# Reshaping a minibinder against a CGNR zinc finger protein

The starting design was a 94-residue minibinder, modelled with its second and fourth helices against a zinc finger CGNR domain-containing protein from Peribacillus glennii. Every structure and binding outcome here was computed, not measured.

Target: MDMSKDRSDITRLTVLGESLCLDFANTVGWHASSEPQEWISDYGQLAKWSVHAGVITEEKKNELLIQSIQFADEANQVYTEAIELREAIYRIFKDEIYKGEINREDLAVLNRWIKRSFSYLEIIKPSASYRLSFNGTKELDQMIWPIVQSAMDLLTSEDKKRVKQCEGGTCGWLFLDTSRNKSRRWCSMEDCGNRAKAKRHYNRKKHENLTKH

Starting design: QLELLKLFLEDDDDDDDEDEDEAVSKLIDALYAFFQEVKSKGSPTKSDYEEYKKAIEALMNKFGSSGGSSSTNRTAYKLAKFIYQYFQKKIQQQ

A model of the two together, with the target as the first chain:
């Protein structure tokens, strides 16, 4: 992933598409570094990312942008709370990977969002099957509700054991390792994986040279 | 951002393959970004607000004359009108 590109164009941010809550956590470039790169700079970018991630339609985004201008303080509050939630989700799954025990304050953030979101949840039957769906609303935070559901579902499932953090330097992205042997190490072989393999090759050659006469 | 809006007004004949709804949706994004930039600046002058209002009025006239062609066009007009009224109020306050 090239994190030096223009961050004003949210469509340049890769969406892994494996788990929505992890995709949301990955809206920060170099998340494990001392200088993480924020992609979601305001409410508008949150709404645009939500289209990019497939959470809302372009039409819904346009409606929300108008509402956000009309209710600017409320929209900024939603943005601030969304960033807080993102960082809580990031830390929750890091703790699952490395500590096995989740920070209570981070879990409280997620639980507060679950309570806030669930009043909008209903069962629908759009075709042959029933599914959960959030009821059509004009709430400024509606793009967050499926993300909250994703985090809740992942954390309460056996799939939480497949959540890993990218080994590509300070990338820090979270991904869902669905490989047969749980052997995936990087968020993307095309970027972080190839970078790591090139470094390992260099270090092996250096070691071999040091041990030879 | 004002320069991006002016370019949108001028660039009508290139890329005939672009979906009208997609183009108008990009305009909505640009209008939003422009407005947020204006609000983040320190103290725009009355002359600045007059210039901004003039640019927005041109967009309103473009979408108003094609009026009601799509829900996306109506949304763009609604947003431009809200921004226009905001600038008008700022001019009257000075």

On helix 2, the binder's Ser25 hydrogen-bonded to target Glu58 and Lys61, and Ile28 rested on Asn62. Binder Asp29 lay against Lys48 and formed a salt bridge with Lys61, close to the like-charged Glu58. Binder Tyr32 hydrogen-bonded to the Gly44 backbone and, like Phe35, leaned on target Ile69. From helix 4, Thr75, Leu79 and Phe82 covered the target's Asn62, Ile66, Ile69 and Gln70.

Each candidate carried two binder mutations and was compared with the best design so far.

## Helix 4 and the surface around target Ile69

Asp29→Ala/Phe82→Met had much lower predicted affinity than the start. Alanine could not keep the salt bridge to target Lys61, and methionine replaced a ring lying on Ile69 and Gln70. No reliable pose emerged, so the new contacts were unknown.

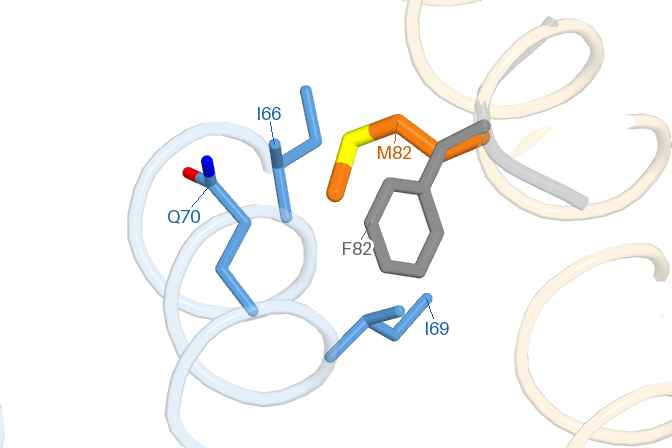
Phe82→Met beside target Ile66, Ile69 and Gln70, with the old side chain gray, the new one orange and target residues blue. Dashes in these pictures mark polar contacts in a single prediction; the description keeps to bonds found in a majority of the models.

Thr72→Val/Phe82→Ala was predicted to bind better and became the best design so far. Threonine had only grazed target Asn62, and valine made no lasting contact. Ala82 gave up Gln70 but kept Ile69. Elsewhere, binder Leu79 reached Leu65, Gln36 met Asp42 and Tyr32 hydrogen-bonded to Ser68, while Ser25 lost its contacts. Removing the ring may have let the helices settle differently, though neither mutation was tested alone.

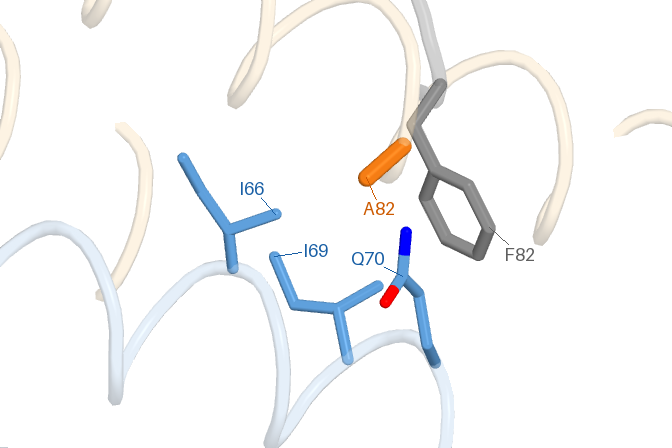
Phe82→Ala with target Ile66, Ile69 and Gln70.

With Lys78→Leu/Tyr86→Ile, predicted affinity was far lower. Old and new side chains alike only brushed the target, at Ile66 and Ile69 respectively. Yet binder Gln36, Leu79 and Ala82 lost their contacts with Asp42, Leu65 and Ile69, suggesting that peripheral residues can influence how the center sits.

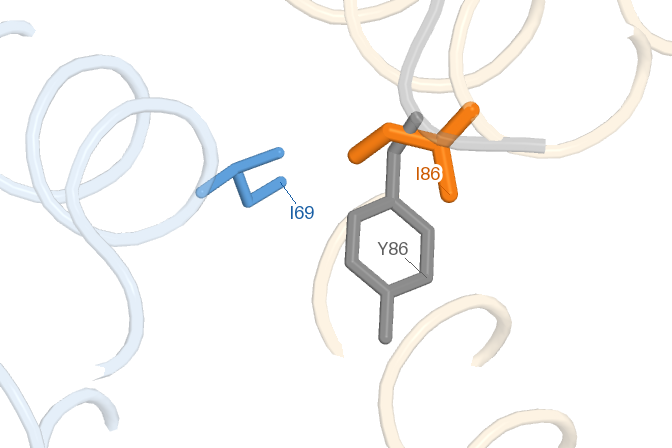
Tyr86→Ile near target Ile69.

## Helix 2 between target Asp42 and Ile69

Gln36→His/Lys78→Glu was predicted to bind worse. Histidine stayed against target Asp42 and added a hydrogen bond, while glutamate skimmed Ile66 as lysine had. These contacts did not explain the decline.

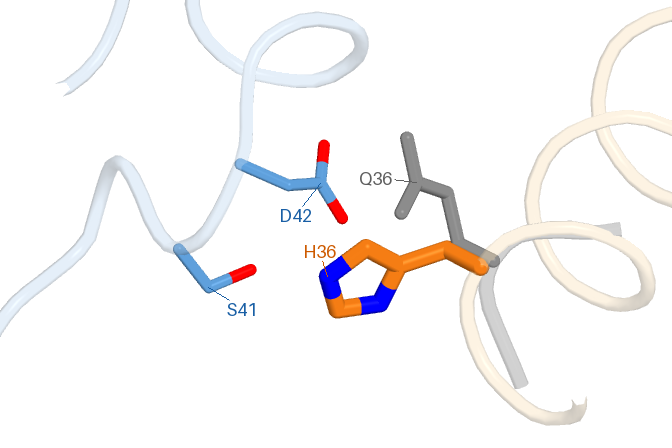
Gln36→His beside target Ser41 and Asp42.

Phe35→Leu/Ser71→Asn lowered predicted affinity. Leucine still lay on target Ile69, and Asn71 grazed Glu59, where serine had had no steady partner. Binder Ser25 regained its bond to Glu58, but Gln36 left Asp42 and Leu79 left Leu65. Leucine may have offered too little surface to replace the aromatic ring.

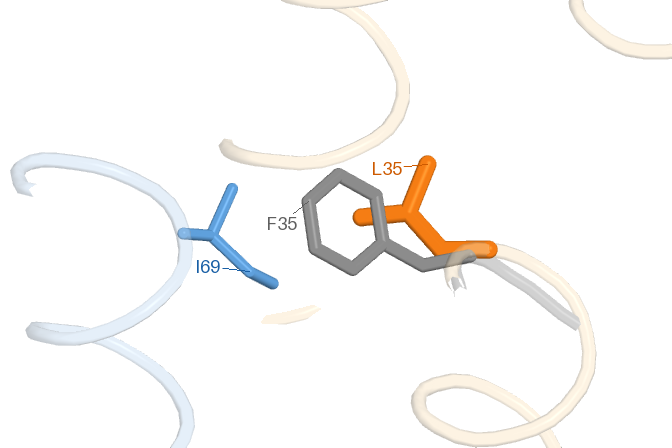
Phe35→Leu against target Ile69.

For Phe35→Gly/Gln36→Lys, predicted binding was much worse, with no dependable pose. Lysine might in principle have paired with target Asp42, Gln36's partner. Glycine, however, removed the side chain covering Ile69 and tends to destabilize helices.

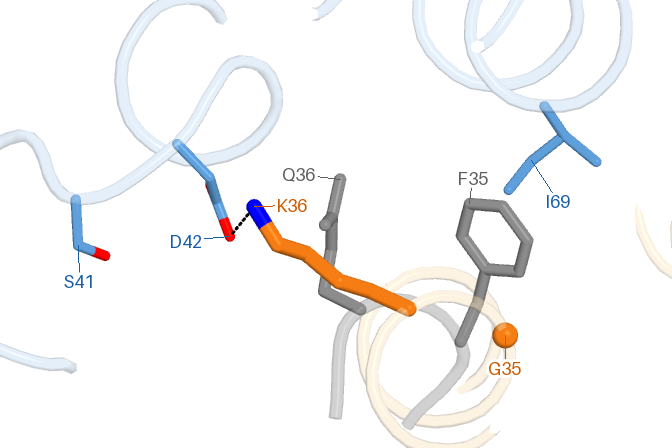
Gln36→Lys and Phe35→Gly with target Ser41, Asp42 and Ile69.

Phe35→Gln/Leu79→Phe gave far lower predicted affinity and left the binder's placement uncertain. Glutamine put a polar group where a ring had covered target Ile69. Phenylalanine may also have been too bulky for leucine's seat on Leu65, Ile66 and Ile69.

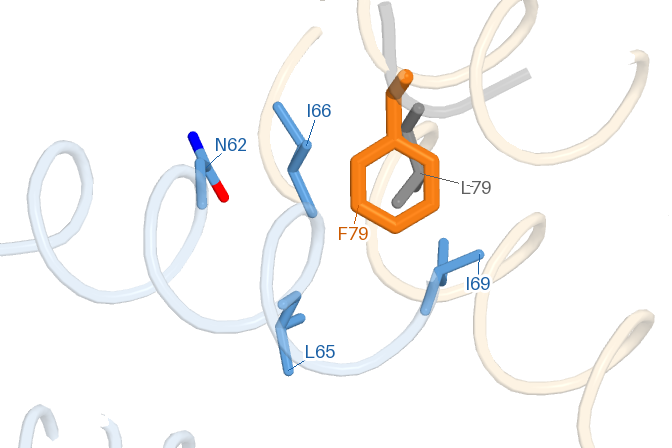
Leu79→Phe among target Asn62, Leu65, Ile66 and Ile69.

Gln36→Asp/Tyr86→Met was predicted to bind much worse. Aspartate placed a negative charge near target Asp42, a plausible source of repulsion, and methionine lost tyrosine's light touch on Ile69. Binder Leu79 also slipped off Leu65, although Ser25 bonded to Glu58.

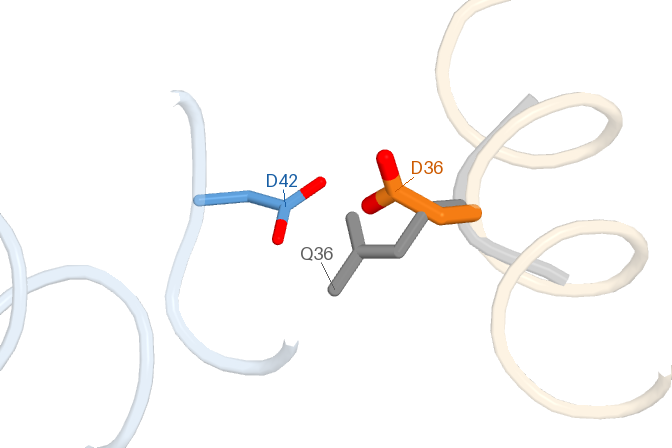
Gln36→Asp next to target Asp42.

Tyr32→Phe/Lys39→His left predicted affinity about the same and was not carried forward. Without the hydroxyl, position 32 lost its bond to target Ser68, but the ring stayed on Gly44, Leu65 and Ile69. Lys39 had hardly reached Ala72 and Asn76, whereas histidine sat on Ala72 and hydrogen-bonded to Asp73 and Asn76. Either the changes offset each other or these bonds mattered little.

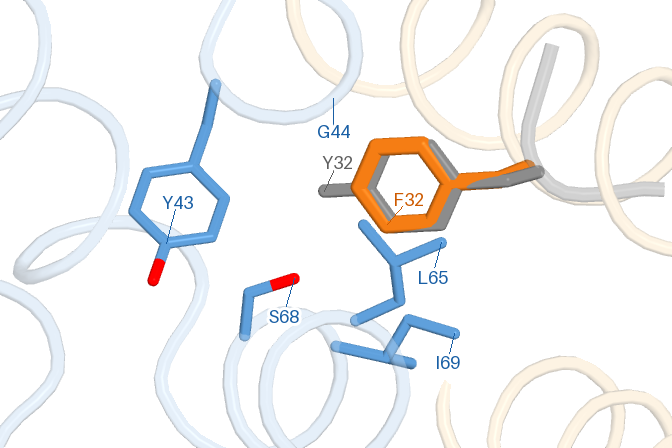
Tyr32→Phe with target Tyr43, Gly44, Leu65, Ser68 and Ile69.

Phe35→Lys/Ala82→Gly sharply lowered predicted affinity and yielded no trustworthy pose. Both original residues had touched target Ile69. A charge at one position and no side chain at the other probably left this nonpolar residue poorly covered.

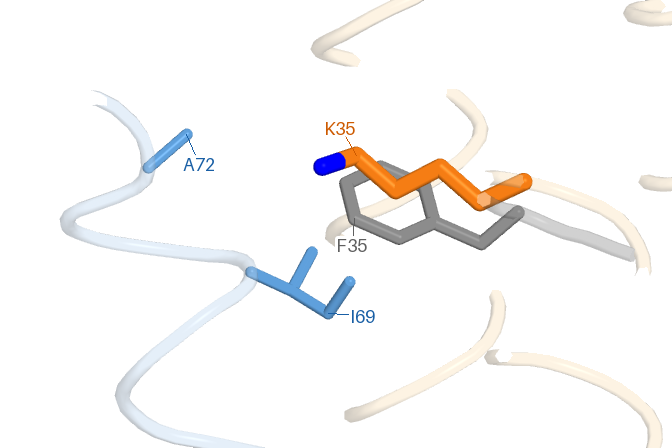
Phe35→Lys near target Ile69 and Ala72.

## Target Lys48, Lys61 and the neighboring nonpolar patch

Asp29→Ser/Ala82→Leu was predicted to bind far worse. In the best design so far, Asp29 formed salt bridges with target Lys48 and Lys61; serine offered only a hydrogen bond to Lys61. Leu82 met Gln70 instead of Ile69. Binder Ser25 and Lys78 gained contacts, but Gln36, Leu79 and Ile83 lost Asp42, Leu65 and Ile69, as though the larger side chain had nudged helix 4 away.

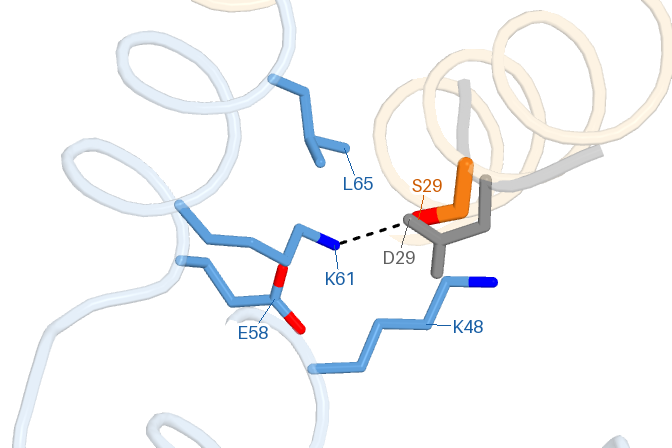
Asp29→Ser with target Lys48, Glu58, Lys61 and Leu65.

Ser71→Gln/Leu79→Ile made little difference to predicted affinity and was set aside. Position 71 stayed without a steady partner. Isoleucine kept target Ile66 but not Leu65 or Ile69, so leucine's full reach did not appear essential.

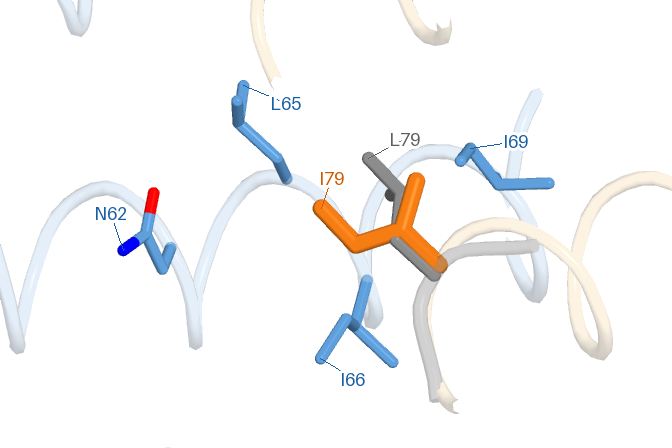
Leu79→Ile among target Asn62, Leu65, Ile66 and Ile69.

For Asp29→Glu/Phe35→Leu, predicted affinity was much lower. Glutamate kept the salt bridge to target Lys61 and still lay against Lys48, but no longer paired with its charge. Leu35 remained on Ile69. Binder Tyr32 switched its hydrogen bond from Ser68 to the Gly44 backbone, and Leu79 lost Leu65. Leu35 had now appeared in two poorer candidates, so glutamate could not be assigned the whole loss.

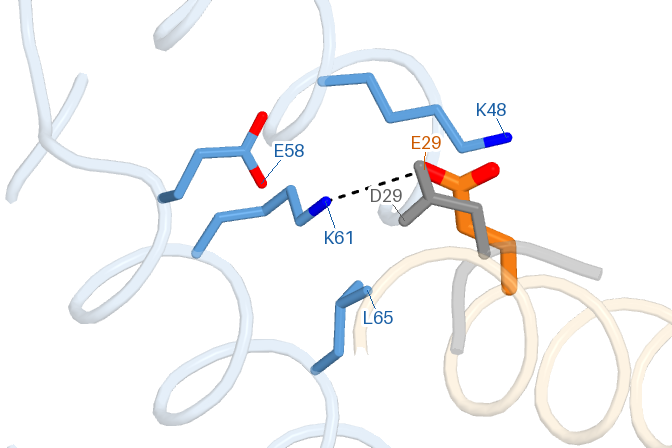
Asp29→Glu with target Lys48, Glu58, Lys61 and Leu65.

Asp29→Trp/Phe35→Trp was predicted to bind better and became the best design so far. Trp29 gave up the salt bridges, removed the negative charge near target Glu58 and spread across Gly44, Gln45, Lys48 and Leu65. Trp35 covered Ala72 as well as Ile69, and binder Tyr32 traded its bond to Ser68 for one to the Gly44 backbone. The broad rings probably buried enough surface to outweigh the lost charge pairing, which alanine and serine at 29 could not have done. The two tryptophans' shares could not be separated.

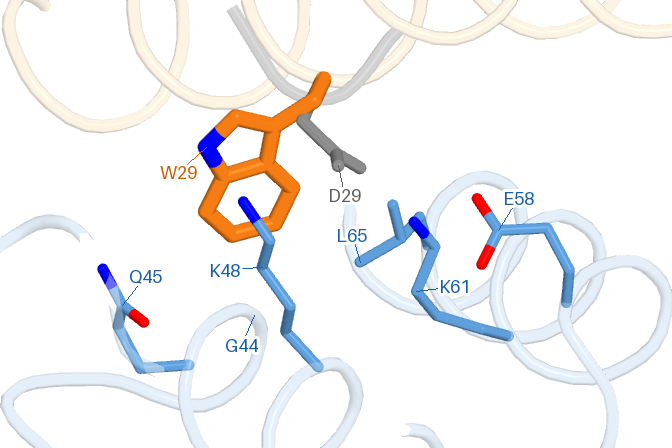
Asp29→Trp with target Gly44, Gln45, Lys48, Glu58, Lys61 and Leu65.

Lys39→Arg/Leu79→Tyr was predicted to bind worse. Arginine turned a faint contact with target Ala72 into a firm one and formed a salt bridge with Asp73, but tyrosine kept only Ile66 of leucine's partners. The pose shifted: binder Ser25 gained bonds to Glu58 and Asn62, while Trp29 lost Gln45, Tyr32 lost Ile69 and Trp35 lost Ala72. As with phenylalanine, a ring at 79 may have been hard to accommodate.

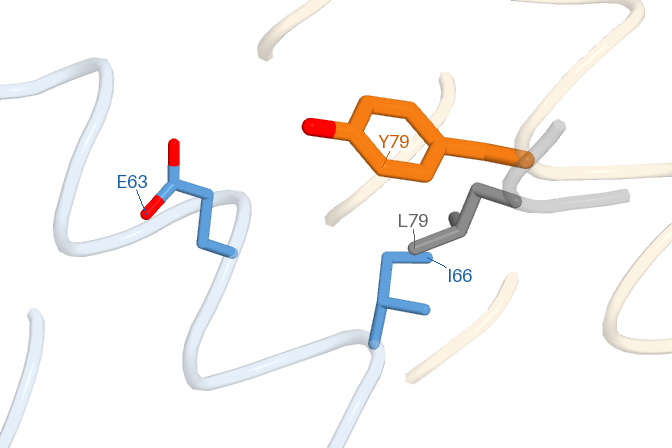
Leu79→Tyr near target Glu63 and Ile66, with the old binder laid onto the new pose.

## What this target wants

The best design overall carried Asp29→Trp/Phe35→Trp/Thr72→Val/Phe82→Ala. It had a confidently modelled interface and was predicted to bind far better than the start.

Final design: QLELLKLFLEDDDDDDDEDEDEAVSKLIWALYAFWQEVKSKGSPTKSDYEEYKKAIEALMNKFGSSGGSSSVNRTAYKLAKAIYQYFQKKIQQQ

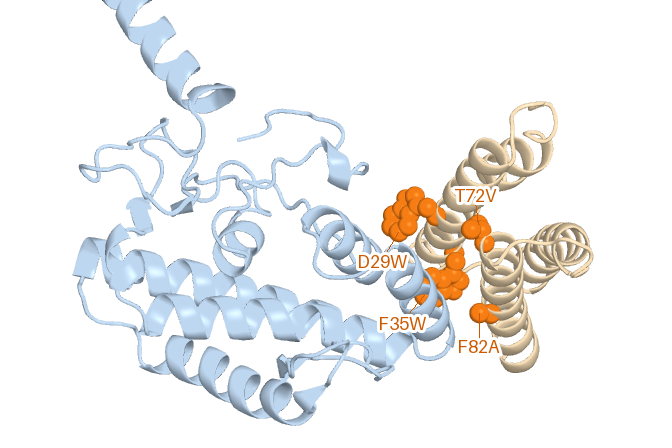
The final complex, with the target pale blue, the binder pale orange and side chains that differ from the start as orange spheres.

The predictions favored broad nonpolar coverage of target Leu65, Ile66 and Ile69, extending toward Gly44, Lys48 and Ala72. On the binder's helix 2, that meant aromatic rings: tryptophan at 29 and 35, and tyrosine or perhaps phenylalanine at 32. Helix 4 did best with aliphatic residues: leucine or isoleucine at 79 and a small alanine at 82, with Ile83 alongside on Ile69. Binder Ile28 and Thr75 rested on target Asn62, and Gln36 on Asp42.

Because mutations came in pairs, the warnings are inferences. The predictions disfavored smaller or polar residues at binder position 35, rings at 79, larger side chains or glycine at 82, a negative charge facing target Asp42, and replacements for Gln36, Lys78 or Tyr86. Extra hydrogen bonds or salt bridges at the rim did not by themselves signal higher predicted affinity.